Student: The target is a UbiC transcription regulator-associated domain-containing protein from Nocardiaceae, possibly just one domain of it: MLEAEGLVVRRRSFGTFVADDVQARGAVQFTGYLEDVIYQSDAAETVEYHAETTTEVPADVKSLFGGGPVGVVRRLRMAHGEPRLWLIDYVREDAFAELPEAELRHGSLLSLLDARESAPIVSAHQSIHADVATTDIAEKLDIKTGDPVLYSKRTLYDKDGPLAFVEMYYPGSRFNFEIRLGRAGRNSL

The starting design is a 66-residue minibinder: NKSFSMEEDELGPGWDYATAVAMLFLSGKISKEEAEEILESLLEAFKDDEGDRRVLQSALEFVRES

A model of the two together, with the target as the first chain:
Amino acid sequence: MLEAEGLVVRRRSFGTFVADDVQARGAVQFTGYLEDVIYQSDAAETVEYHAETTTEVPADVKSLFGGGPVGVVRRLRMAHGEPRLWLIDYVREDAFAELPEAELRHGSLLSLLDARESAPIVSAHQSIHADVATTDIAEKLDIKTGDPVLYSKRTLYDKDGPLAFVEMYYPGSRFNFEIRLGRAGRNSL
Amino acid sequence: NKSFSMEEDELGPGWDYATAVAMLFLSGKISKEEAEEILESLLEAFKDDEGDRRVLQSALEFVRES
Repeated sequence: MLEAEGLVVRRRSFGTFVADDVQARGAVQFTGYLEDVIYQSDAAETVEYHAETTTEVPADVKSLFGGGPVGVVRRLRMAHGEPRLWLIDYVREDAFAELPEAELRHGSLLSLLDARESAPIVSAHQSIHADVATTDIAEKLDIKTGDPVLYSKRTLYDKDGPLAFVEMYYPGSRFNFEIRLGRAGRNSL
Repeated sequence: NKSFSMEEDELGPGWDYATAVAMLFLSGKISKEEAEEILESLLEAFKDDEGDRRVLQSALEFVRES
């Protein structure tokens, strides 16, 4: 771990701590790591894991990767017996073949892809949507159809083009990331 | 439904913070005013990091227009 006490900015992970300048000004304090809260959640555990290579993917994913096989990783992350994140990664086949399989289950796909010496990530696009759960997503997240969800889509690129497409579903009712707004010594919001 | 999109040539901590604030705002966990305050503070903290500033500024504009 290259990180130290929440003041070190980590380049490629969620769970980033605010730089010393922000803390010295007392404006914003984040507790914990964003990666641990948003993508891996506190004490989170991967309780469903499936990885395969397939051509059976959504039309926009098929279009993105040119119609050939892609690596697909599906993960359900839970904390305290409740689903917190349903995560689906679509990875270009050559990059997927390079990934350390033992680390796919519990690790950050973003970190694993960026660690590739041959082709690090060069850019990304992300969109985040306030949406409602479809029946399938509601069942996965143990919520009701129509309940609020946050839906995030991320496309990662390396020098050879689209590298990965990531879908993340968070139940709105169980999204519990804290940001402390204050001057030094003030309470959290 | 509301949505926020962003692009960046280099991923840095500004990306993570913009993502977190956008998610809290879109889920209703923080108000527009709270989101603006956080993003303005982050923009000052990252004033010397052009890529991080660009992403944070994009999130601030999204919040202001919402």

Where do they meet?

Tutor: The binder's strand pairs with the target's edge strand, making backbone hydrogen bonds along the stretch from Ala124 to Ala130. The binder's first helix lies against a largely hydrophobic target surface that includes Leu34, Ile128, Leu150, Tyr170, Phe175, Phe177 and Ile179. All structures and binding outcomes here come from computation, and none from measurement.

Student: Each trial mutates the incumbent, the best binder so far. What does Glu37Pro do?

Tutor: Predicted binding is about the same. Glu37, in the binder's second helix, forms a salt bridge with target Arg183, while proline makes no lasting contact. The pose adjusts, and the bridge seems dispensable. The starting design remains the incumbent.

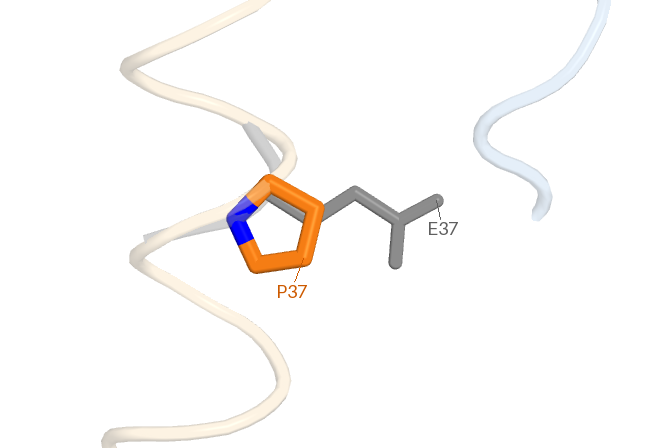
Glu37Pro, with the old binder overlaid on the new pose, the old side chain gray and the new orange; target residues, blue in close-ups, are too distant to appear. Dashes in these pictures mark polar contacts in a single prediction; the text goes by what most predictions agree on, which may be fewer bonds.

Student: And Asn1Ser, at the binder's tip?

Tutor: It is predicted to be tolerated, without a gain. Asn1 hydrogen-bonds to target Asp131 and the backbone of Ala130, and serine keeps neither bond. Contacts at a flexible chain end may be worth little.

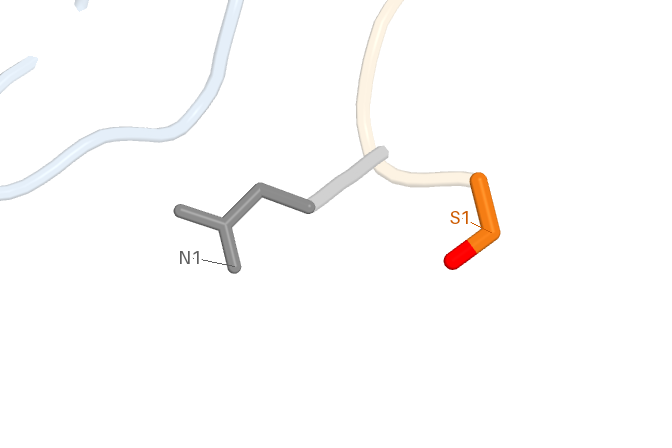
Asn1Ser, with the old binder overlaid on the new pose and no target residue near enough to draw.

Student: What about Leu42Gly, in the second helix?

Tutor: Predicted affinity hardly moves. Leu42 only grazes target Phe30, so glycine probably has little interface to lose.

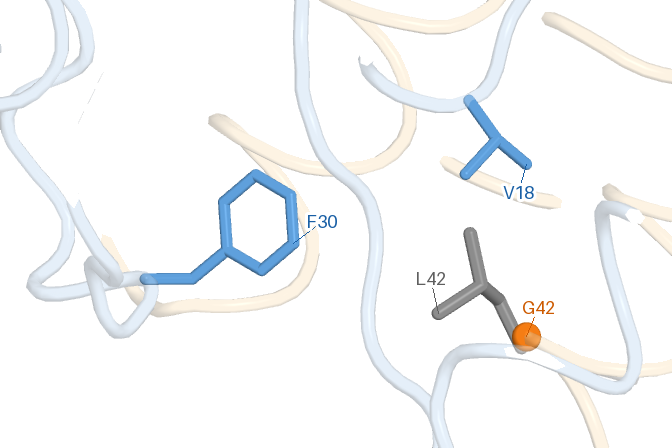
Leu42Gly with target Val18 and Phe30.

Student: And Leu42Phe?

Tutor: Predicted binding is again similar. The ring rests against target Ile179 and Leu181, and binder Asp16 gains a hydrogen bond to the backbone of target Gly32, yet no advantage follows. The position seems indifferent to size, and leucine stays.

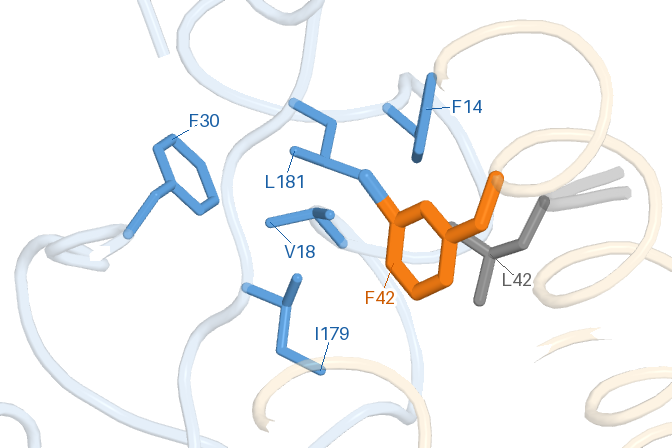
Leu42Phe with target Phe14, Val18, Phe30, Ile179 and Leu181.

Student: How does Leu24Glu fare, in the first helix?

Tutor: It is predicted to destabilize the complex severely. Leu24 nestles against target Phe175, Phe177 and Ile179, whereas the glutamate variant cannot be placed reliably. Burying a carboxylate among these nonpolar side chains would strip away its water with no compensating partner, which likely explains the loss.

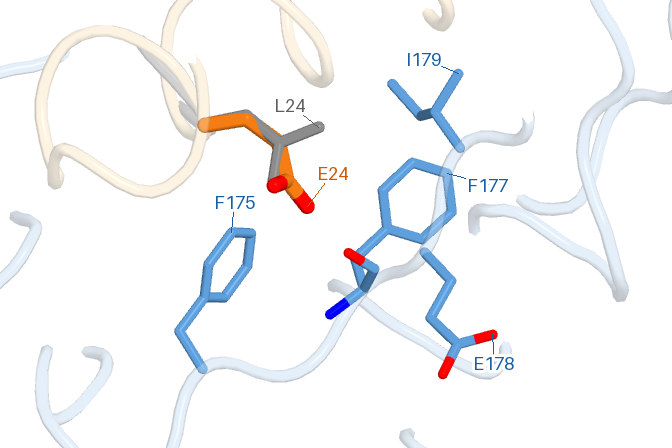
Leu24Glu, overlaid on the earlier pose, with target Phe175, Phe177, Glu178 and Ile179.

Student: What happens with Leu26Phe, in the same helix?

Tutor: Predicted affinity falls. Leu26 touches both Ile128 and Ala130 on the target, but phenylalanine keeps only Ile128, and the binder shifts. A broad, flat ring may fit this spot less well than a branched aliphatic chain.

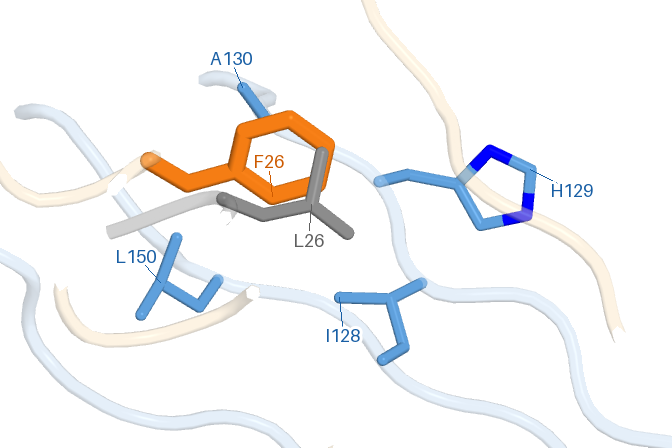
Leu26Phe with target Ile128, His129, Ala130 and Leu150.

Student: And Glu34Ser, in the second helix?

Tutor: Predicted binding is essentially unchanged. Neither side chain holds a persistent contact with the target, so the charge appears unimportant. The incumbent is still the starting design.

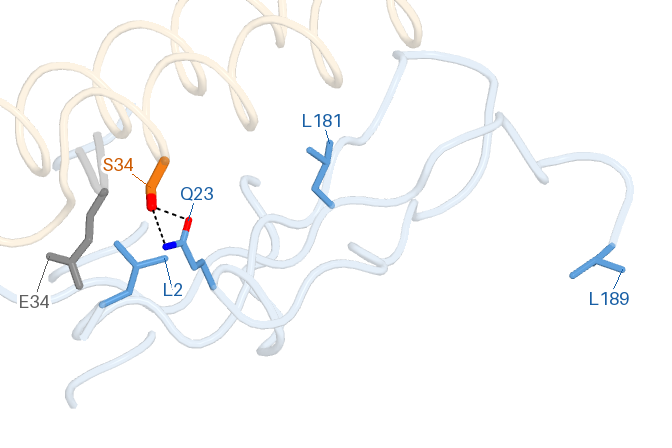
Glu34Ser with target Leu2, Gln23, Leu181 and Leu189.

Student: What does Glu7Ser do in the binder's strand?

Tutor: This variant is expected to be a stronger binder and becomes the incumbent. Glu7 merely brushes target Ala124 and His125. Ser7 sits against His125 and hydrogen-bonds to it, and binder Met6 gains a backbone hydrogen bond to the same histidine. Binder Thr19 loses touch with target Ile128, but the short hydroxyl side chain seems to let the strands settle together better.

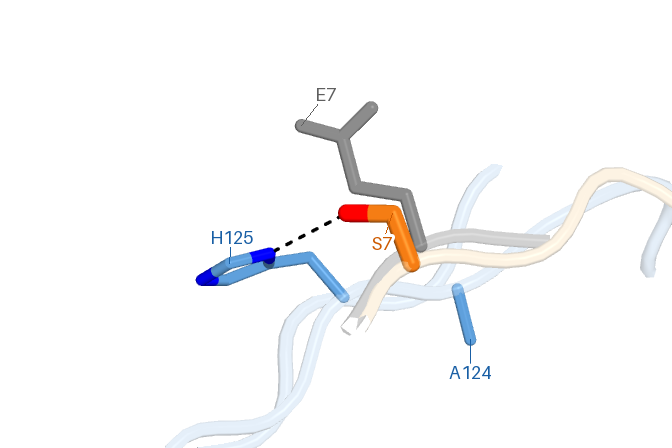
Glu7Ser with target Ala124 and His125.

Student: What about Phe46Tyr, in the second helix?

Tutor: It is predicted to be tolerated, with no real improvement. Phe46 leans on target Arg25, while tyrosine, in an altered pose, only skims Val28.

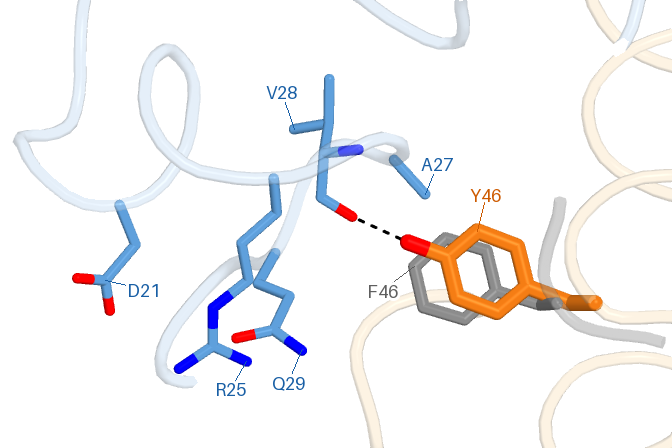
Phe46Tyr with target Asp21, Arg25, Ala27, Val28 and Gln29.

Student: And Phe46Glu?

Tutor: Predicted affinity stays about level. Glutamate loses the contact with target Arg25 and forms no steady salt bridge in its place. Together, the two substitutions suggest that this contact contributes little. Phe46 is kept.

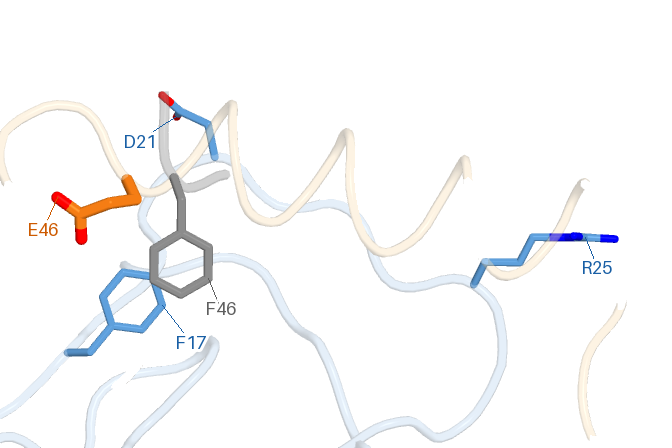
Phe46Glu with target Phe17, Asp21 and Arg25.

Student: How does Met6Gln do, in the strand?

Tutor: Predicted binding is weaker. Glutamine preserves the backbone hydrogen bonds to target His125 and Gln126, but the pose moves and binder Leu26 leaves target Ala130. The local contacts don't explain the drop; perhaps methionine's nonpolar chain helps seat the strand against the binder's own helix.

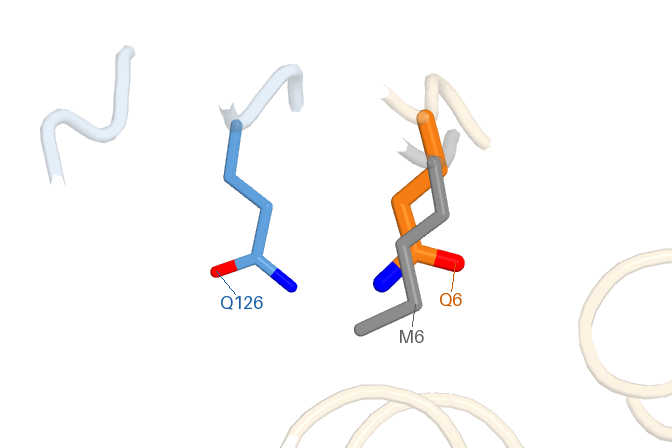
Met6Gln with target Gln126.

Student: And Leu11Phe, in the loop after the strand?

Tutor: It is predicted to be damaging. Leu11 lies against target Phe14 and Ala124. Phenylalanine retains Ala124 but trades Phe14 for Thr31 as the binder repositions. The swap of an aromatic neighbor for a more polar one, or the ring's bulk, may be responsible.

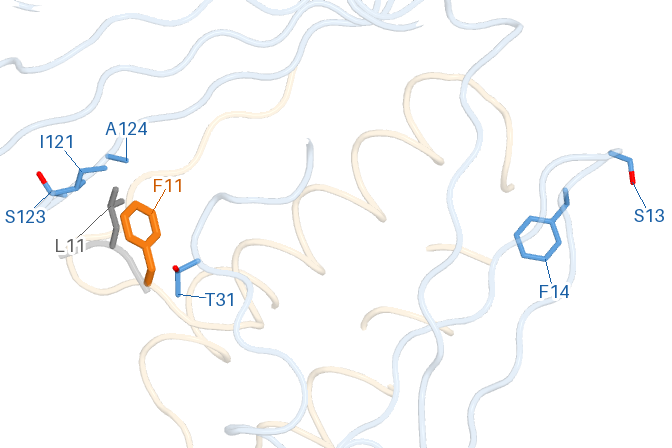
Leu11Phe with target Ser13, Phe14, Thr31, Ile121, Ser123 and Ala124.

Student: What comes of Trp15Leu, early in the first helix?

Tutor: This variant is expected to be a much weaker binder. Trp15 spans target Ala124 and Gln126, while leucine reaches only Gln126, and binder Thr19 loses its hydrogen bond to that glutamine. New contacts, including a salt bridge from binder Asp16 to target Arg154, don't compensate. The broad indole probably covers the target's strand in a way leucine cannot.

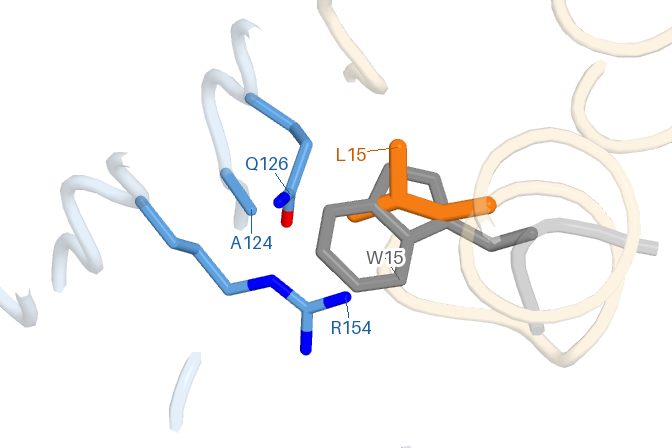
Trp15Leu with target Ala124, Gln126 and Arg154.

Student: What about Phe4Gly, in the strand?

Tutor: Predicted affinity falls sharply. Phe4 pairs through its backbone with target Ile128, and with glycine no trustworthy pose emerges. Glycine could make the same bond, but it is flexible and a poor strand former. Removing the ring may also loosen the binder's own fold.

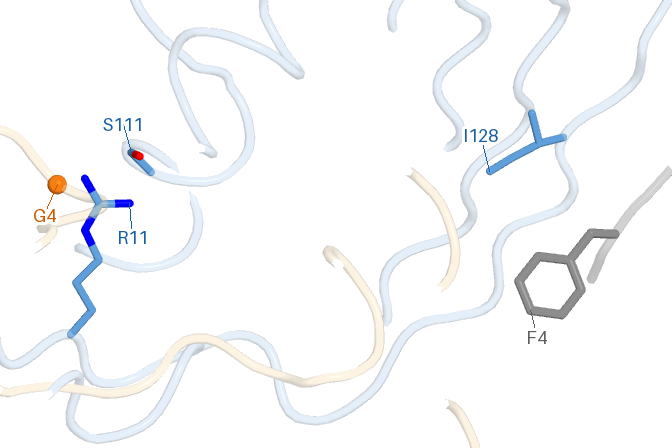
Phe4Gly, overlaid on the earlier pose, with target Arg11, Ser111 and Ile128.

Student: And Glu8Ser, further along the strand?

Tutor: It is predicted to be advantageous, so Ser8 joins Ser7 in the incumbent. Both glutamate and serine pair with target Ala124 through the backbone. The pose shifts, but no new contact accounts for the gain. A smaller, uncharged side chain may simply be easier to accommodate.

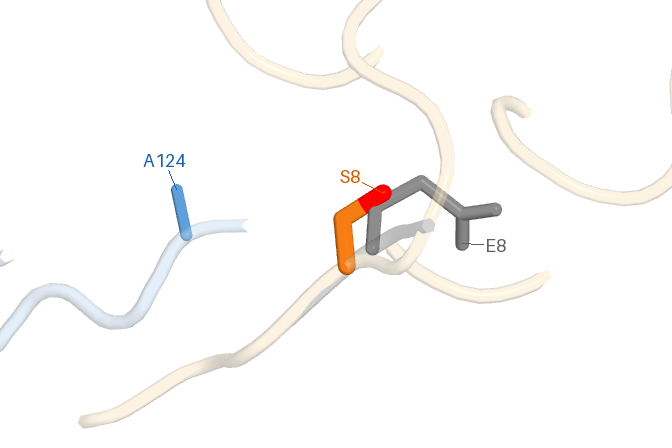
Glu8Ser with target Ala124.

Student: What does Met6Ser do?

Tutor: It is predicted to be very damaging. The backbone bonds to target His125 and Gln126 survive, but the binder moves and its Asp16 loses a hydrogen bond to the backbone of target Tyr33. Taken with the glutamine result, this suggests that position 6 needs nonpolar bulk as well as backbone pairing.

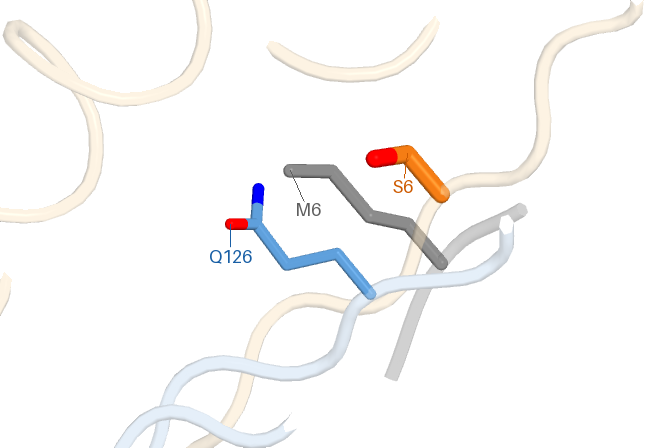
Met6Ser with target Gln126.

Student: And Trp15Phe?

Tutor: Predicted binding is weaker. In this incumbent, Trp15 covers target Ala124, His125 and Gln126. Phenylalanine gives up His125 and touches Arg154 instead. Binder Asp16 gains a salt bridge to that arginine but loses its bond to the backbone of target Gly32. The loss is milder than with leucine, though against a different incumbent, so a smaller ring may be a partial substitute.

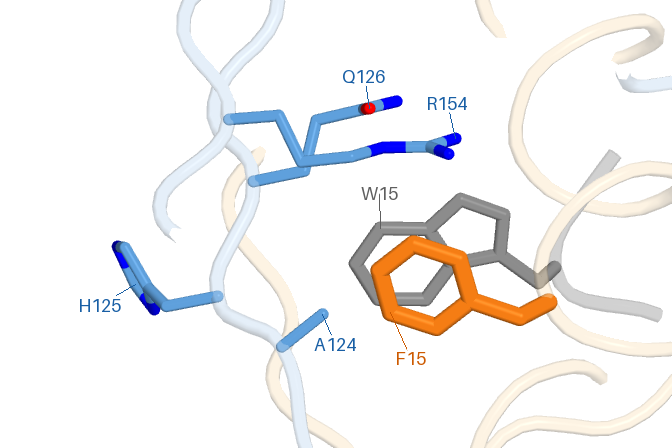
Trp15Phe with target Ala124, His125, Gln126 and Arg154.

Student: How about Ser5Ile, in the strand?

Tutor: Predicted affinity falls. Either residue contacts target Ser127, but with isoleucine, binder Met6 loses its backbone bond to target His125, and binder Asp16 parts from target Gly32. Although isoleucine generally suits strands, its bulk may push this one out of its preferred position.

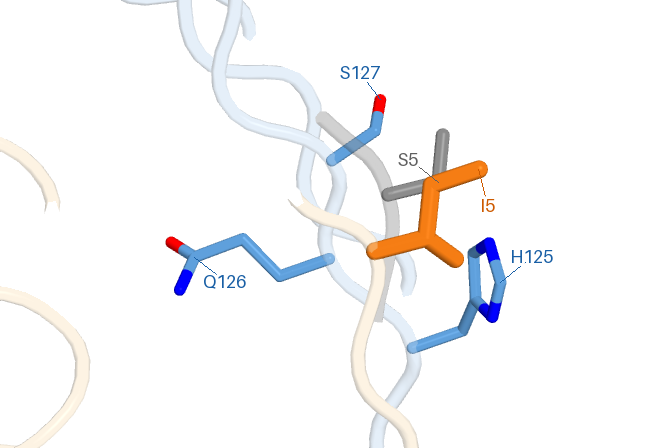
Ser5Ile with target His125, Gln126 and Ser127.

Student: Which design is best overall?

Tutor: The one carrying Glu7Ser and Glu8Ser. It has a confidently modelled interface and is expected to be a much stronger binder than the starting design: NKSFSMSSDELGPGWDYATAVAMLFLSGKISKEEAEEILESLLEAFKDDEGDRRVLQSALEFVRES

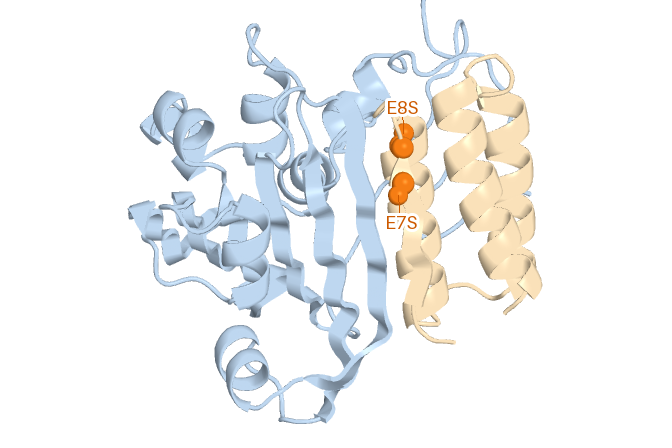
The final complex, with the target pale blue, the binder pale orange and the mutated side chains as orange spheres.

Student: So what does this target want from a binder?

Tutor: The predictions favor a strand whose positions 2, 4, 6 and 8 pair with target Ala130, Ile128, Gln126 and Ala124. Within it, they favor large nonpolar residues at 4 and 6 and serines at 5, 7 and 8, with Ser7 bonding to target His125.

Beyond the strand, they favor leucine at 11, tryptophan at 15 to cover target Ala124 through Gln126, and leucines at 24 and 26 against target Phe175 and Ile128. Binder Asp16, Thr19 and Met23 also make modelled contacts, though no trial tests them. Binder positions 1, 34, 37, 42 and 46 appear permissive.

The changes to avoid, by these predictions, are glycine at 4, isoleucine at 5, polar residues at 6, a smaller side chain at 15, phenylalanine at 11 or 26, and a negative charge at 24, facing the target's hydrophobic patch.